# Side-chain changes in a minibinder for a Legionella DUF1840 protein

Target, a DUF1840 domain-containing protein from Legionella spiritensis: MLIQFKSDAYENITMFGDIAIHLLKMMGQSGVVPGALKAEEIPEALASLEKSLRREYPLDNEENLPEDDDNSPPIHLSQRAFPLINMLKSAQEKNCSIIWQKQ

Starting 87-residue minibinder: VFILLMSREDLIRKIRRILRIFRFIIKHVDGELKDDYKKLYSQFLQWLKRAEAGQGIETVKKHVINNIYSINIDDIEYYLKKIRKKQ

The predicted pose of the binder on its target:
């Protein structure tokens, strides 16, 4: 399942549904699709997301994924979250809402 | 970062590599995952055609950057290995 995040403040973001729902829950949302954040809700959601990502996925720490298991680089949730963080920051600055929906 | 500084030719080369990977995945998966990768393939194909035509290169860069991060395209080989293990 693909989920699209949309805001007047940023380019649309496409994300796999399991990752998108995980990030939404880190933002303090239920993870229900479709959904929305009003502009006034964004500061708290952004703070929650950034705090959760720092706690679970430190930028300098890659030990959490079994690289030796598959002989491949691990998938970093913080990297996948980068566009959504930027959307939240831009929407906060421009006082815009964010929506997400099944693509 | 390097994608923002990429030449038009480097951008086209990056998108073509991504499309080859998506085509391989589409051939080897079924159900919703196949449909998901078909949608991704269609999106990147449209961006490739714009880049080849020299149209809106900076906008195409933005699209490619966002999707590289949000779907972690650089680690797609990791996903391929997981898909093959399921078969």
């Amino acid at each position: 399942m693909l989920i699209q995040f949309k805001s007047d403040a940023y380019e649309n973001i496409t994300m796999f549904g399991d990752i998108a729902i995980h990030l939404l829950k880190m933002m303090g949302q239920s993870g229900v699709v479709p959904g929305a954040l009003k502009a006034e809700e964004i500061p708290e959601a952004l703070a929650s997301l950034e705090k959760s990502l720092r706690r679970e996925y430190p930028l300098d720490n890659e030990e959490n994924l079994p690289e030796d298991d598959d002989n491949s680089p691990p998938i970093h949730l913080s990297q996948r979250a980068f566009p959504l963080i930027n959307m939240l920051k831009s929407a906060q600055e421009k006082n815009c809402s964010i929506i997400w929906q099944k693509q | 970062v390097f994608i923002l500084l990429m030449s038009r030719e480097d951008l086209i080369r990056k998108i073509r590599r991504i499309l080859r990977i998506f085509r391989f995945i589409i051939k080897h998966v079924d159900g919703e995952l196949k449909d998901d990768y078909k949608k991704l393939y269609s999106q990147f194909l449209q961006w490739l055609k714009r880049a080849e035509a020299g149209q809106g290169i900076e906008t195409v860069k933005k699209h490619v950057i966002n999707n590289i991060y949000s779907i972690n395209i650089d680690d797609i080989e990791y996903y391929l290995k997981k898909i093959r293990k399921k078969q």

The site combined target strand residues (L2, I13 to F16, K102), loop residues (including M1, Y10 to N12 and Q103) and a helical patch (Q79, R80, F82, P83). The binder's helix 2 lay against M1, L2, F16 and Q103, helix 3 ran from Y10 and E11 past T14 to the helical patch, and helix 4 reached I75 and R80. All structures and binding changes here came from computation, and none was measured.

## Q43T

Q43, on binder helix 2, only grazed target T14 and Q103. With threonine there, predicted affinity stayed about level. The shorter side chain kept just a faint contact with Q103, suggesting that glutamine had contributed little. The starting sequence remained the working design.

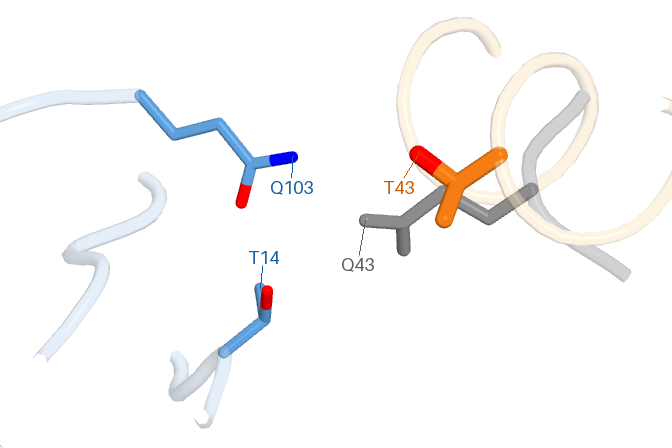
Q43T beside target T14 and Q103, with the old side chain gray, the new one orange and target residues blue. The close-ups each come from a single predicted structure, whose polar contacts are dashed; the text counts only contacts that most of the models share.

## Y78F and Y79N

On binder helix 4, Y78 rested against target I75 and Y79 hydrogen-bonded to target R80. The design was predicted to bind about as well as before and was not kept. F78 lay against target N71 and S72, and N79 had no lasting contact. Binder D75 picked up target P74, while binder N66 lost its hydrogen bond to target Y10. This edge of the interface seemed able to rearrange at little net cost.

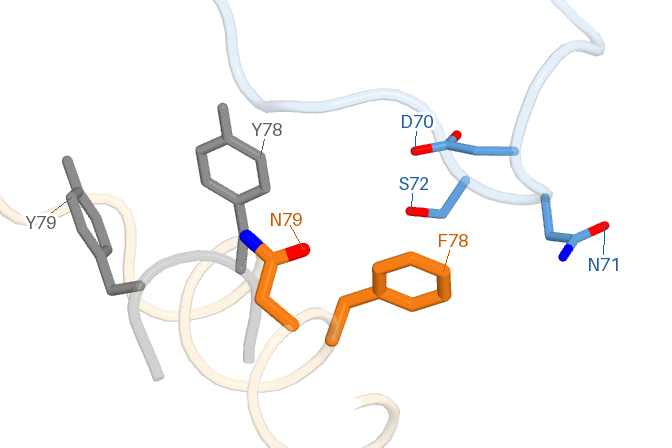
Y78F and Y79N near target D70, N71 and S72, with the old binder overlaid on the new pose.

## E32K

Binder E32, in helix 2, lay against target M1. Reversing its charge was expected to reduce affinity sharply, and the complex could no longer be modelled reliably. A plausible reason is that the target's N-terminal amino group and nearby K102 suit an acid and repel a lysine.

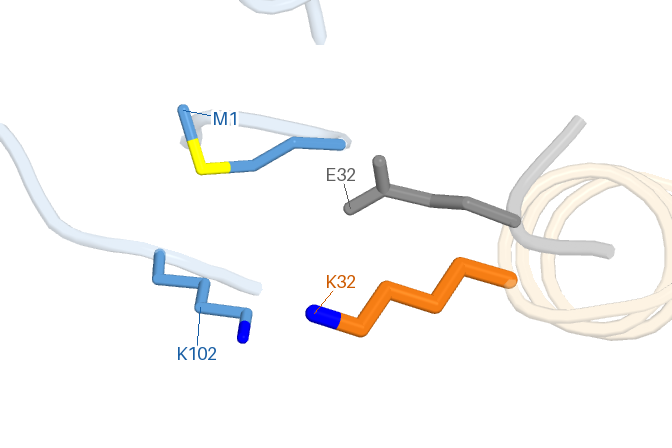
E32K with target M1 and K102.

## Y69N and K82Y

Y69, on binder helix 3, covered target F82 and P83, whereas K82 on binder helix 4 had no persistent target contact. Predicted affinity fell, and the pair was dropped. The binder's placement was uncertain. Asparagine may have been too short to reach the helical patch, though the new tyrosine could also have contributed.

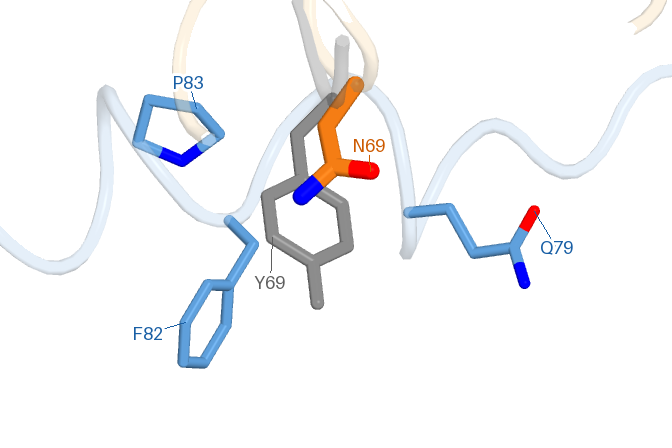
Y69N with target Q79, F82 and P83.

## L40K

L40, on binder helix 2, made a hydrophobic contact with target L2. The lysine design was predicted to bind far worse. No dependable binding mode emerged, probably because a charged group is costly to bury against the nonpolar surface around target L2 and F16.

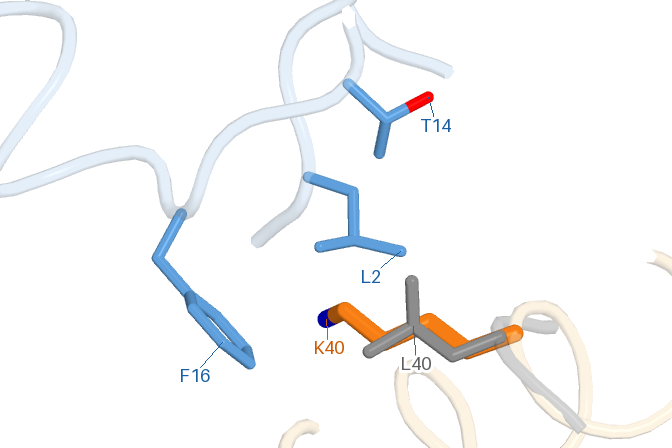
L40K overlaid on the earlier design's pose, with target L2, T14 and F16.

## N66Q and Y69G

Binder N66 hydrogen-bonded to target Y10 and touched P83, and Y69, a turn further along helix 3, contacted target F82 and P83. Together the changes were computed to be strongly unfavorable, leaving no trustworthy complex. Glycine removes a side chain and tends to destabilize helices, while glutamine could have overshot the space asparagine occupied. Either could have been responsible.

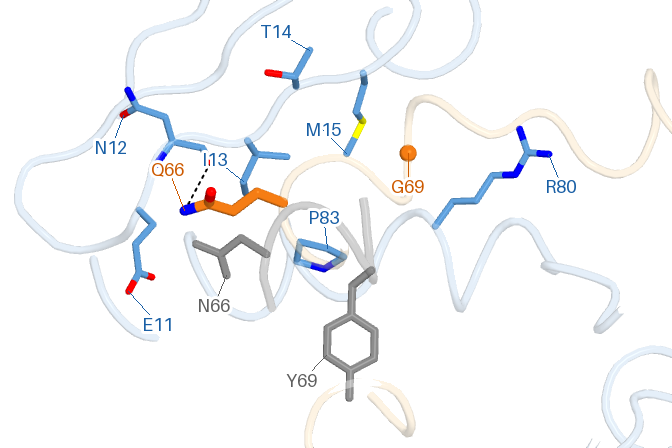
N66Q and Y69G with target E11 to M15, R80 and P83.

## H63N

Binder H63, in helix 3, leaned on target E11. Asparagine was expected to enhance affinity, and this became the working design. N63 formed a hydrogen bond to E11, so its compact amide probably presented a donor to the glutamate at a better distance or angle than the histidine ring had.

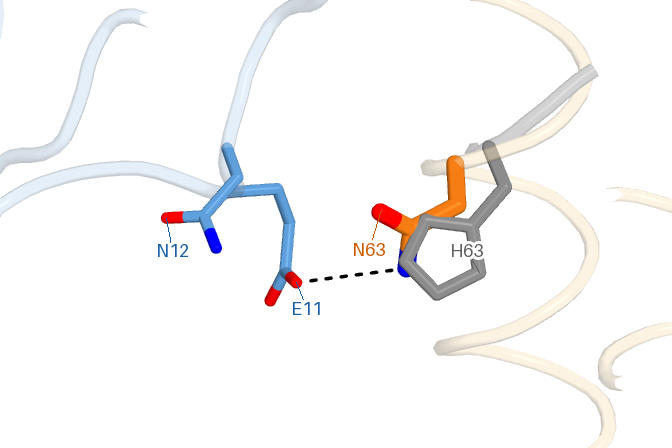
H63N with target E11 and N12.

## K62R

The neighboring binder residue, K62, just brushed target E11. Arginine left predicted affinity essentially unchanged and was not carried forward. R62 did lie against E11 and form a salt bridge with it. An exposed ion pair may recover little more than it costs to strip away water and immobilize a long side chain.

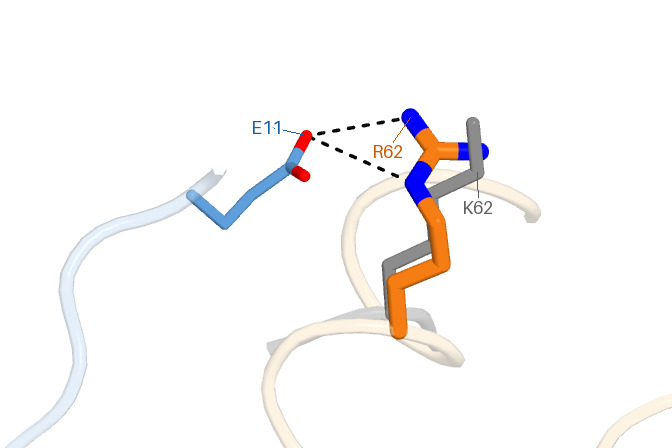
K62R with target E11.

## D36H

D36, on binder helix 2, hydrogen-bonded to the backbone of target M1 and nestled against M1 and L2. With histidine, predicted affinity fell steeply, and the binder found no convincing position. The bulkier, mostly neutral ring probably could not replace a small carboxylate at the target's N-terminus.

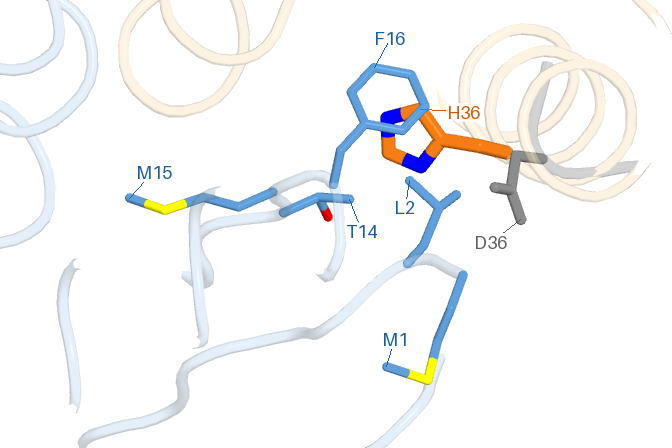
D36H overlaid on the earlier design's pose, with target M1, L2 and T14 to F16.

## Q43M and Y69Q

Binder Q43 had only light contact with target T14 and Q103, while binder Y69 sat over target F82 and P83. This design was predicted to bind better, and both changes joined H63N in the working design.

M43 settled against T14, and Q69 kept contact with P83. Elsewhere, binder K39 gained side-chain contact with target Q103, and binder N67 hydrogen-bonded to the T14 backbone. Methionine may have filled space that glutamine and threonine left open, or losing the ring at 69 may have let helix 3 sit closer. Neither change was tested alone.

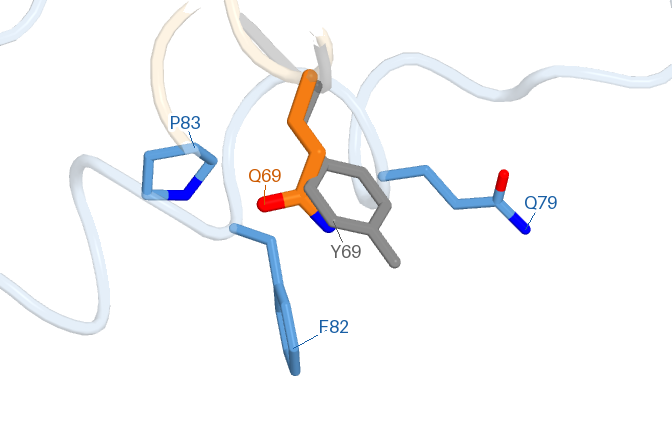
Y69Q with target Q79, F82 and P83.

## D74E and D75I

On binder helix 4, D74 had no regular partner, while D75 formed a salt bridge with target R80 in the working design. The pair was expected to reduce affinity and was set aside. E74 reached target I75, but the binder's new isoleucine only skimmed target P73, P74 and I75, and binder N63 lost its close fit against target E11. Giving up the salt bridge for so little hydrophobic contact was one possible cause.

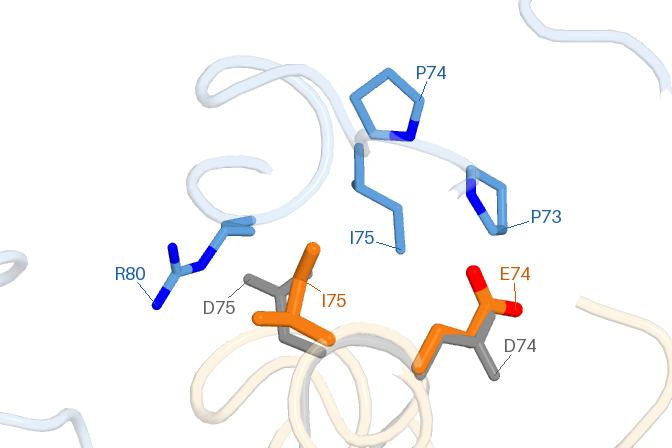
D74E and D75I with target P73, P74, I75 and R80.

## D36Y and N67L

Both original binder residues hydrogen-bonded to target backbone: D36 to M1, and N67, on helix 3, to N12 and T14. The design was predicted to bind much worse, and its docking was unreliable. Leucine has no side-chain hydrogen-bonding groups, and tyrosine is far larger than aspartate. Since histidine at 36 had been damaging by itself, the effect of N67L remained unclear.

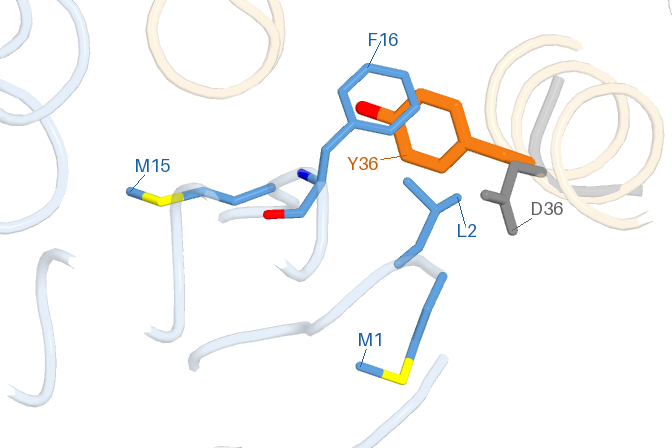
D36Y overlaid on the earlier design's pose, with target M1, L2, M15 and F16.

## T59R and I71L

At opposite ends of the binder's helix 3 contact surface, T59 scarcely reached target E11 and I71 touched target F16. Predicted affinity rose, and the working design took on both changes.

R59 lay along E11 and formed a salt bridge, while L71 spread across target T14, M15 and F16. Binder N66 lost its hydrogen bond to target Y10. Leucine branches further from the backbone than isoleucine, which may have suited this strand, and it also favors helices. The salt bridge may have helped too, although K62R had shown that a bridge to E11 need not bring a predicted gain.

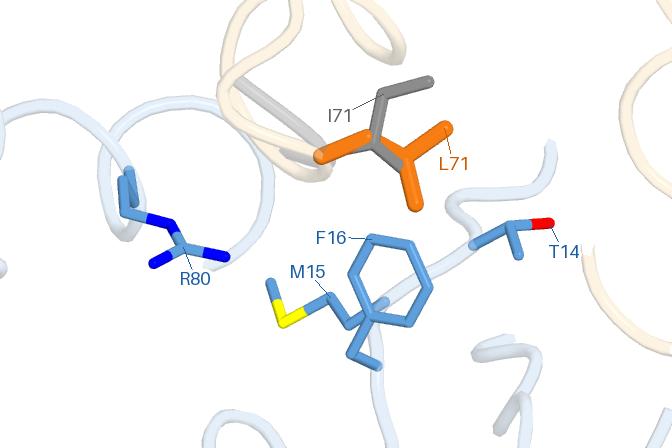
I71L with target T14, M15, F16 and R80.

## L40E and Y79F

Binder L40 now contacted both L2 and F16 of the target, while binder Y79 no longer had a consistent partner. The combination was computed to be highly unfavorable, with no credible bound arrangement. L40E was the likelier cause because, like lysine earlier, it put a charge against a hydrophobic patch.

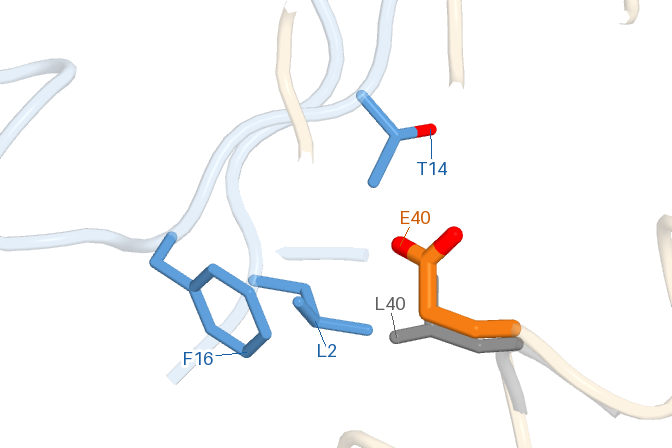
L40E overlaid on the earlier design's pose, with target L2, T14 and F16.

## M43S and S70L

Binder M43 touched target T14 and Q103 only lightly at this stage. S70, on binder helix 3, hydrogen-bonded to the T14 backbone and sat against target M15. Predicted affinity fell a long way, and the interface could not be resolved with confidence. A small residue at 43 had been tolerated earlier, so leucine crowding the target strand seemed the better explanation, though it was not tested separately.

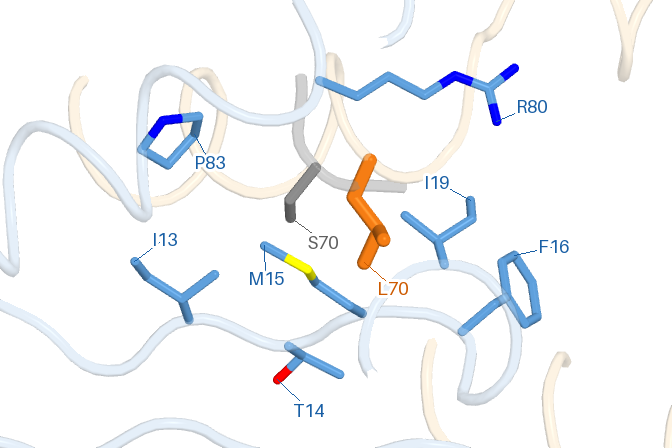
S70L with target I13 to F16, I19, R80 and P83.

## N72G

N72, in the binder loop between helices 3 and 4, rested against target R80. The glycine design was predicted to bind better and became the working design. G72 hardly contacted R80, so new contacts did not explain the gain. Glycine may have eased the turn out of helix 3 or left more room for the arginine.

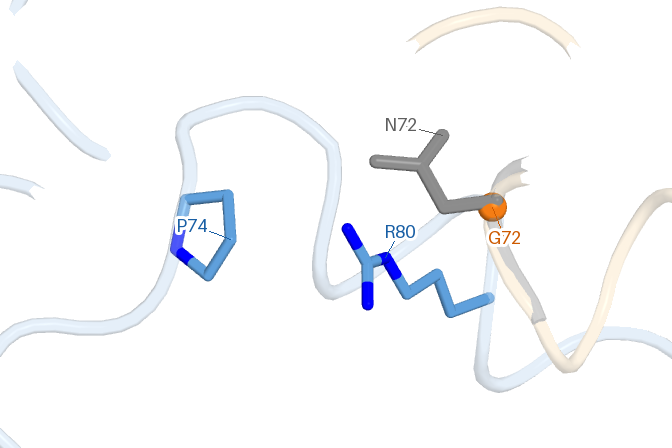
N72G with target P74 and R80.

## S70A

Binder S70 still hydrogen-bonded to the backbone of target T14 and touched M15. Alanine was computed to be roughly neutral, so the working design kept serine. A70 retained the M15 contact without the hydrogen bond, and binder D75 regained a salt bridge with target R80. Alongside the design containing S70L, this suggested that small size mattered more than the hydroxyl.

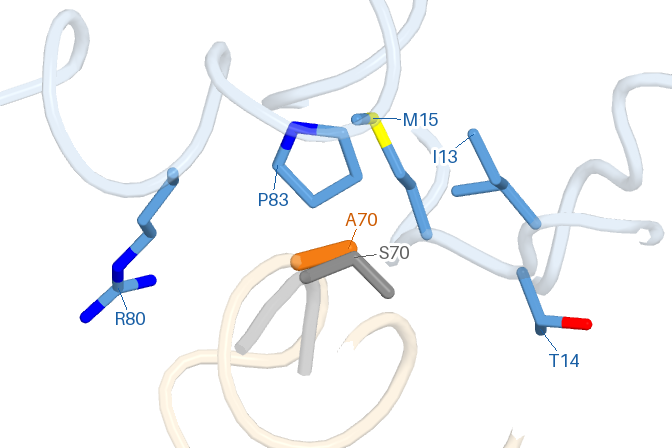
S70A with target I13, T14, M15, R80 and P83.

## D36E and N66K

Binder D36 held the backbone of target M1 and touched L2, while binder N66 lay against target Y10 and P83. These changes were expected to reduce affinity greatly, and no well-defined complex resulted. Glutamate kept the charge, but its extra methylene may have misplaced the carboxylate. Lysine could equally have crowded the helical patch or been repelled by target R80.

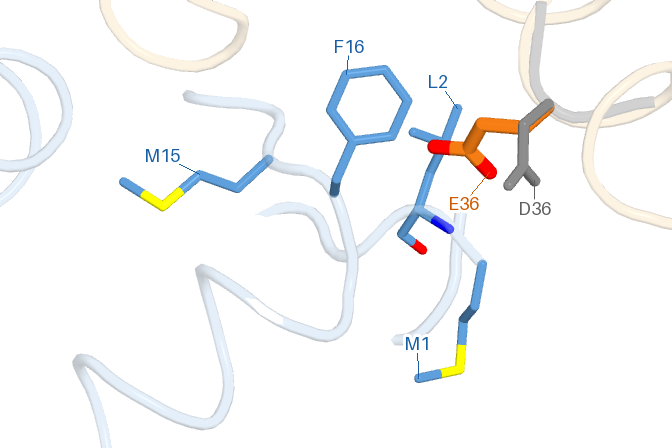
D36E overlaid on the earlier design's pose, with target M1, L2, M15 and F16.

## K39R and L40E

On binder helix 2, K39 contacted target L2 and Q103 and hydrogen-bonded to the Q103 backbone, while L40 covered target L2 and F16. The design was predicted to bind far worse, with its orientation left in doubt. Every charged replacement of L40 had now accompanied a large predicted loss, so the result said little about K39R.

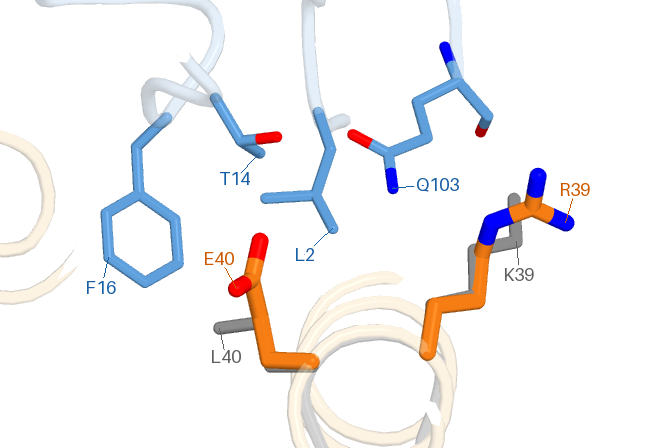
K39R and L40E overlaid on the earlier design's pose, with target L2, T14, F16 and Q103.

## The resulting binder

The best design overall carried Q43M, T59R, H63N, Y69Q, I71L and N72G: VFILLMSREDLIRKIRRILRIFRFIIKHVDGELKDDYKKLYSMFLQWLKRAEAGQGIERVKKNVINNIQSLGIDDIEYYLKKIRKKQ

It was predicted to bind far better than the starting design, and its interface was modelled with confidence. In that model, binder Q69 also hydrogen-bonded to the backbone of target Q79 and contacted both F82 and P83.

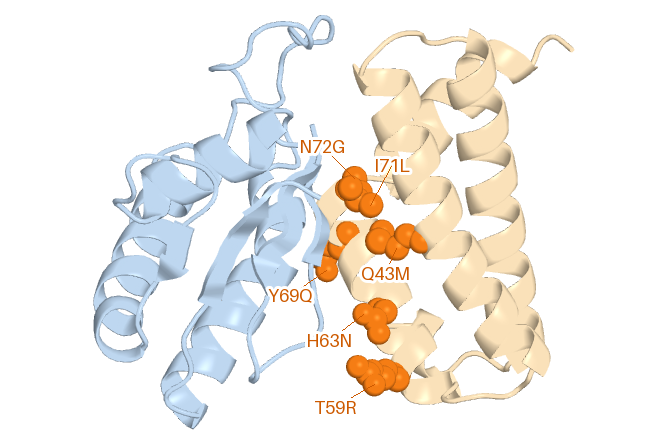
The final complex, with the target pale blue, the binder pale orange and side chains that differ from the start as orange spheres.

## What this target wants from a binder

On binder helix 2, the predictions favored E32 and the short acid D36 at the target's N-terminus, with hydrophobic L40 against target L2 and F16. Binder Y37 and K39 also contacted this region, but neither was tested alone.

On helix 3, they favored N63 as a hydrogen-bond donor to target E11 and a small residue, serine or alanine, at 70 against target M15, followed by glycine at loop position 72. Binder M43 with Q69, and R59 with L71, were supported only as pairs. The modelled contacts also argued for keeping N66 beside target Y10 and P83, and N67 along the T14 backbone. Binder positions 62, 78 and 79 appeared more permissive.

The predictions argued most clearly against lysine at binder position 32, a ring at 36 and charge at 40. With less certainty, because these changes came in pairs, they disfavored longer side chains at 36 and 66, asparagine or glycine at 69, bulk at 70 and removal of the acid at 75.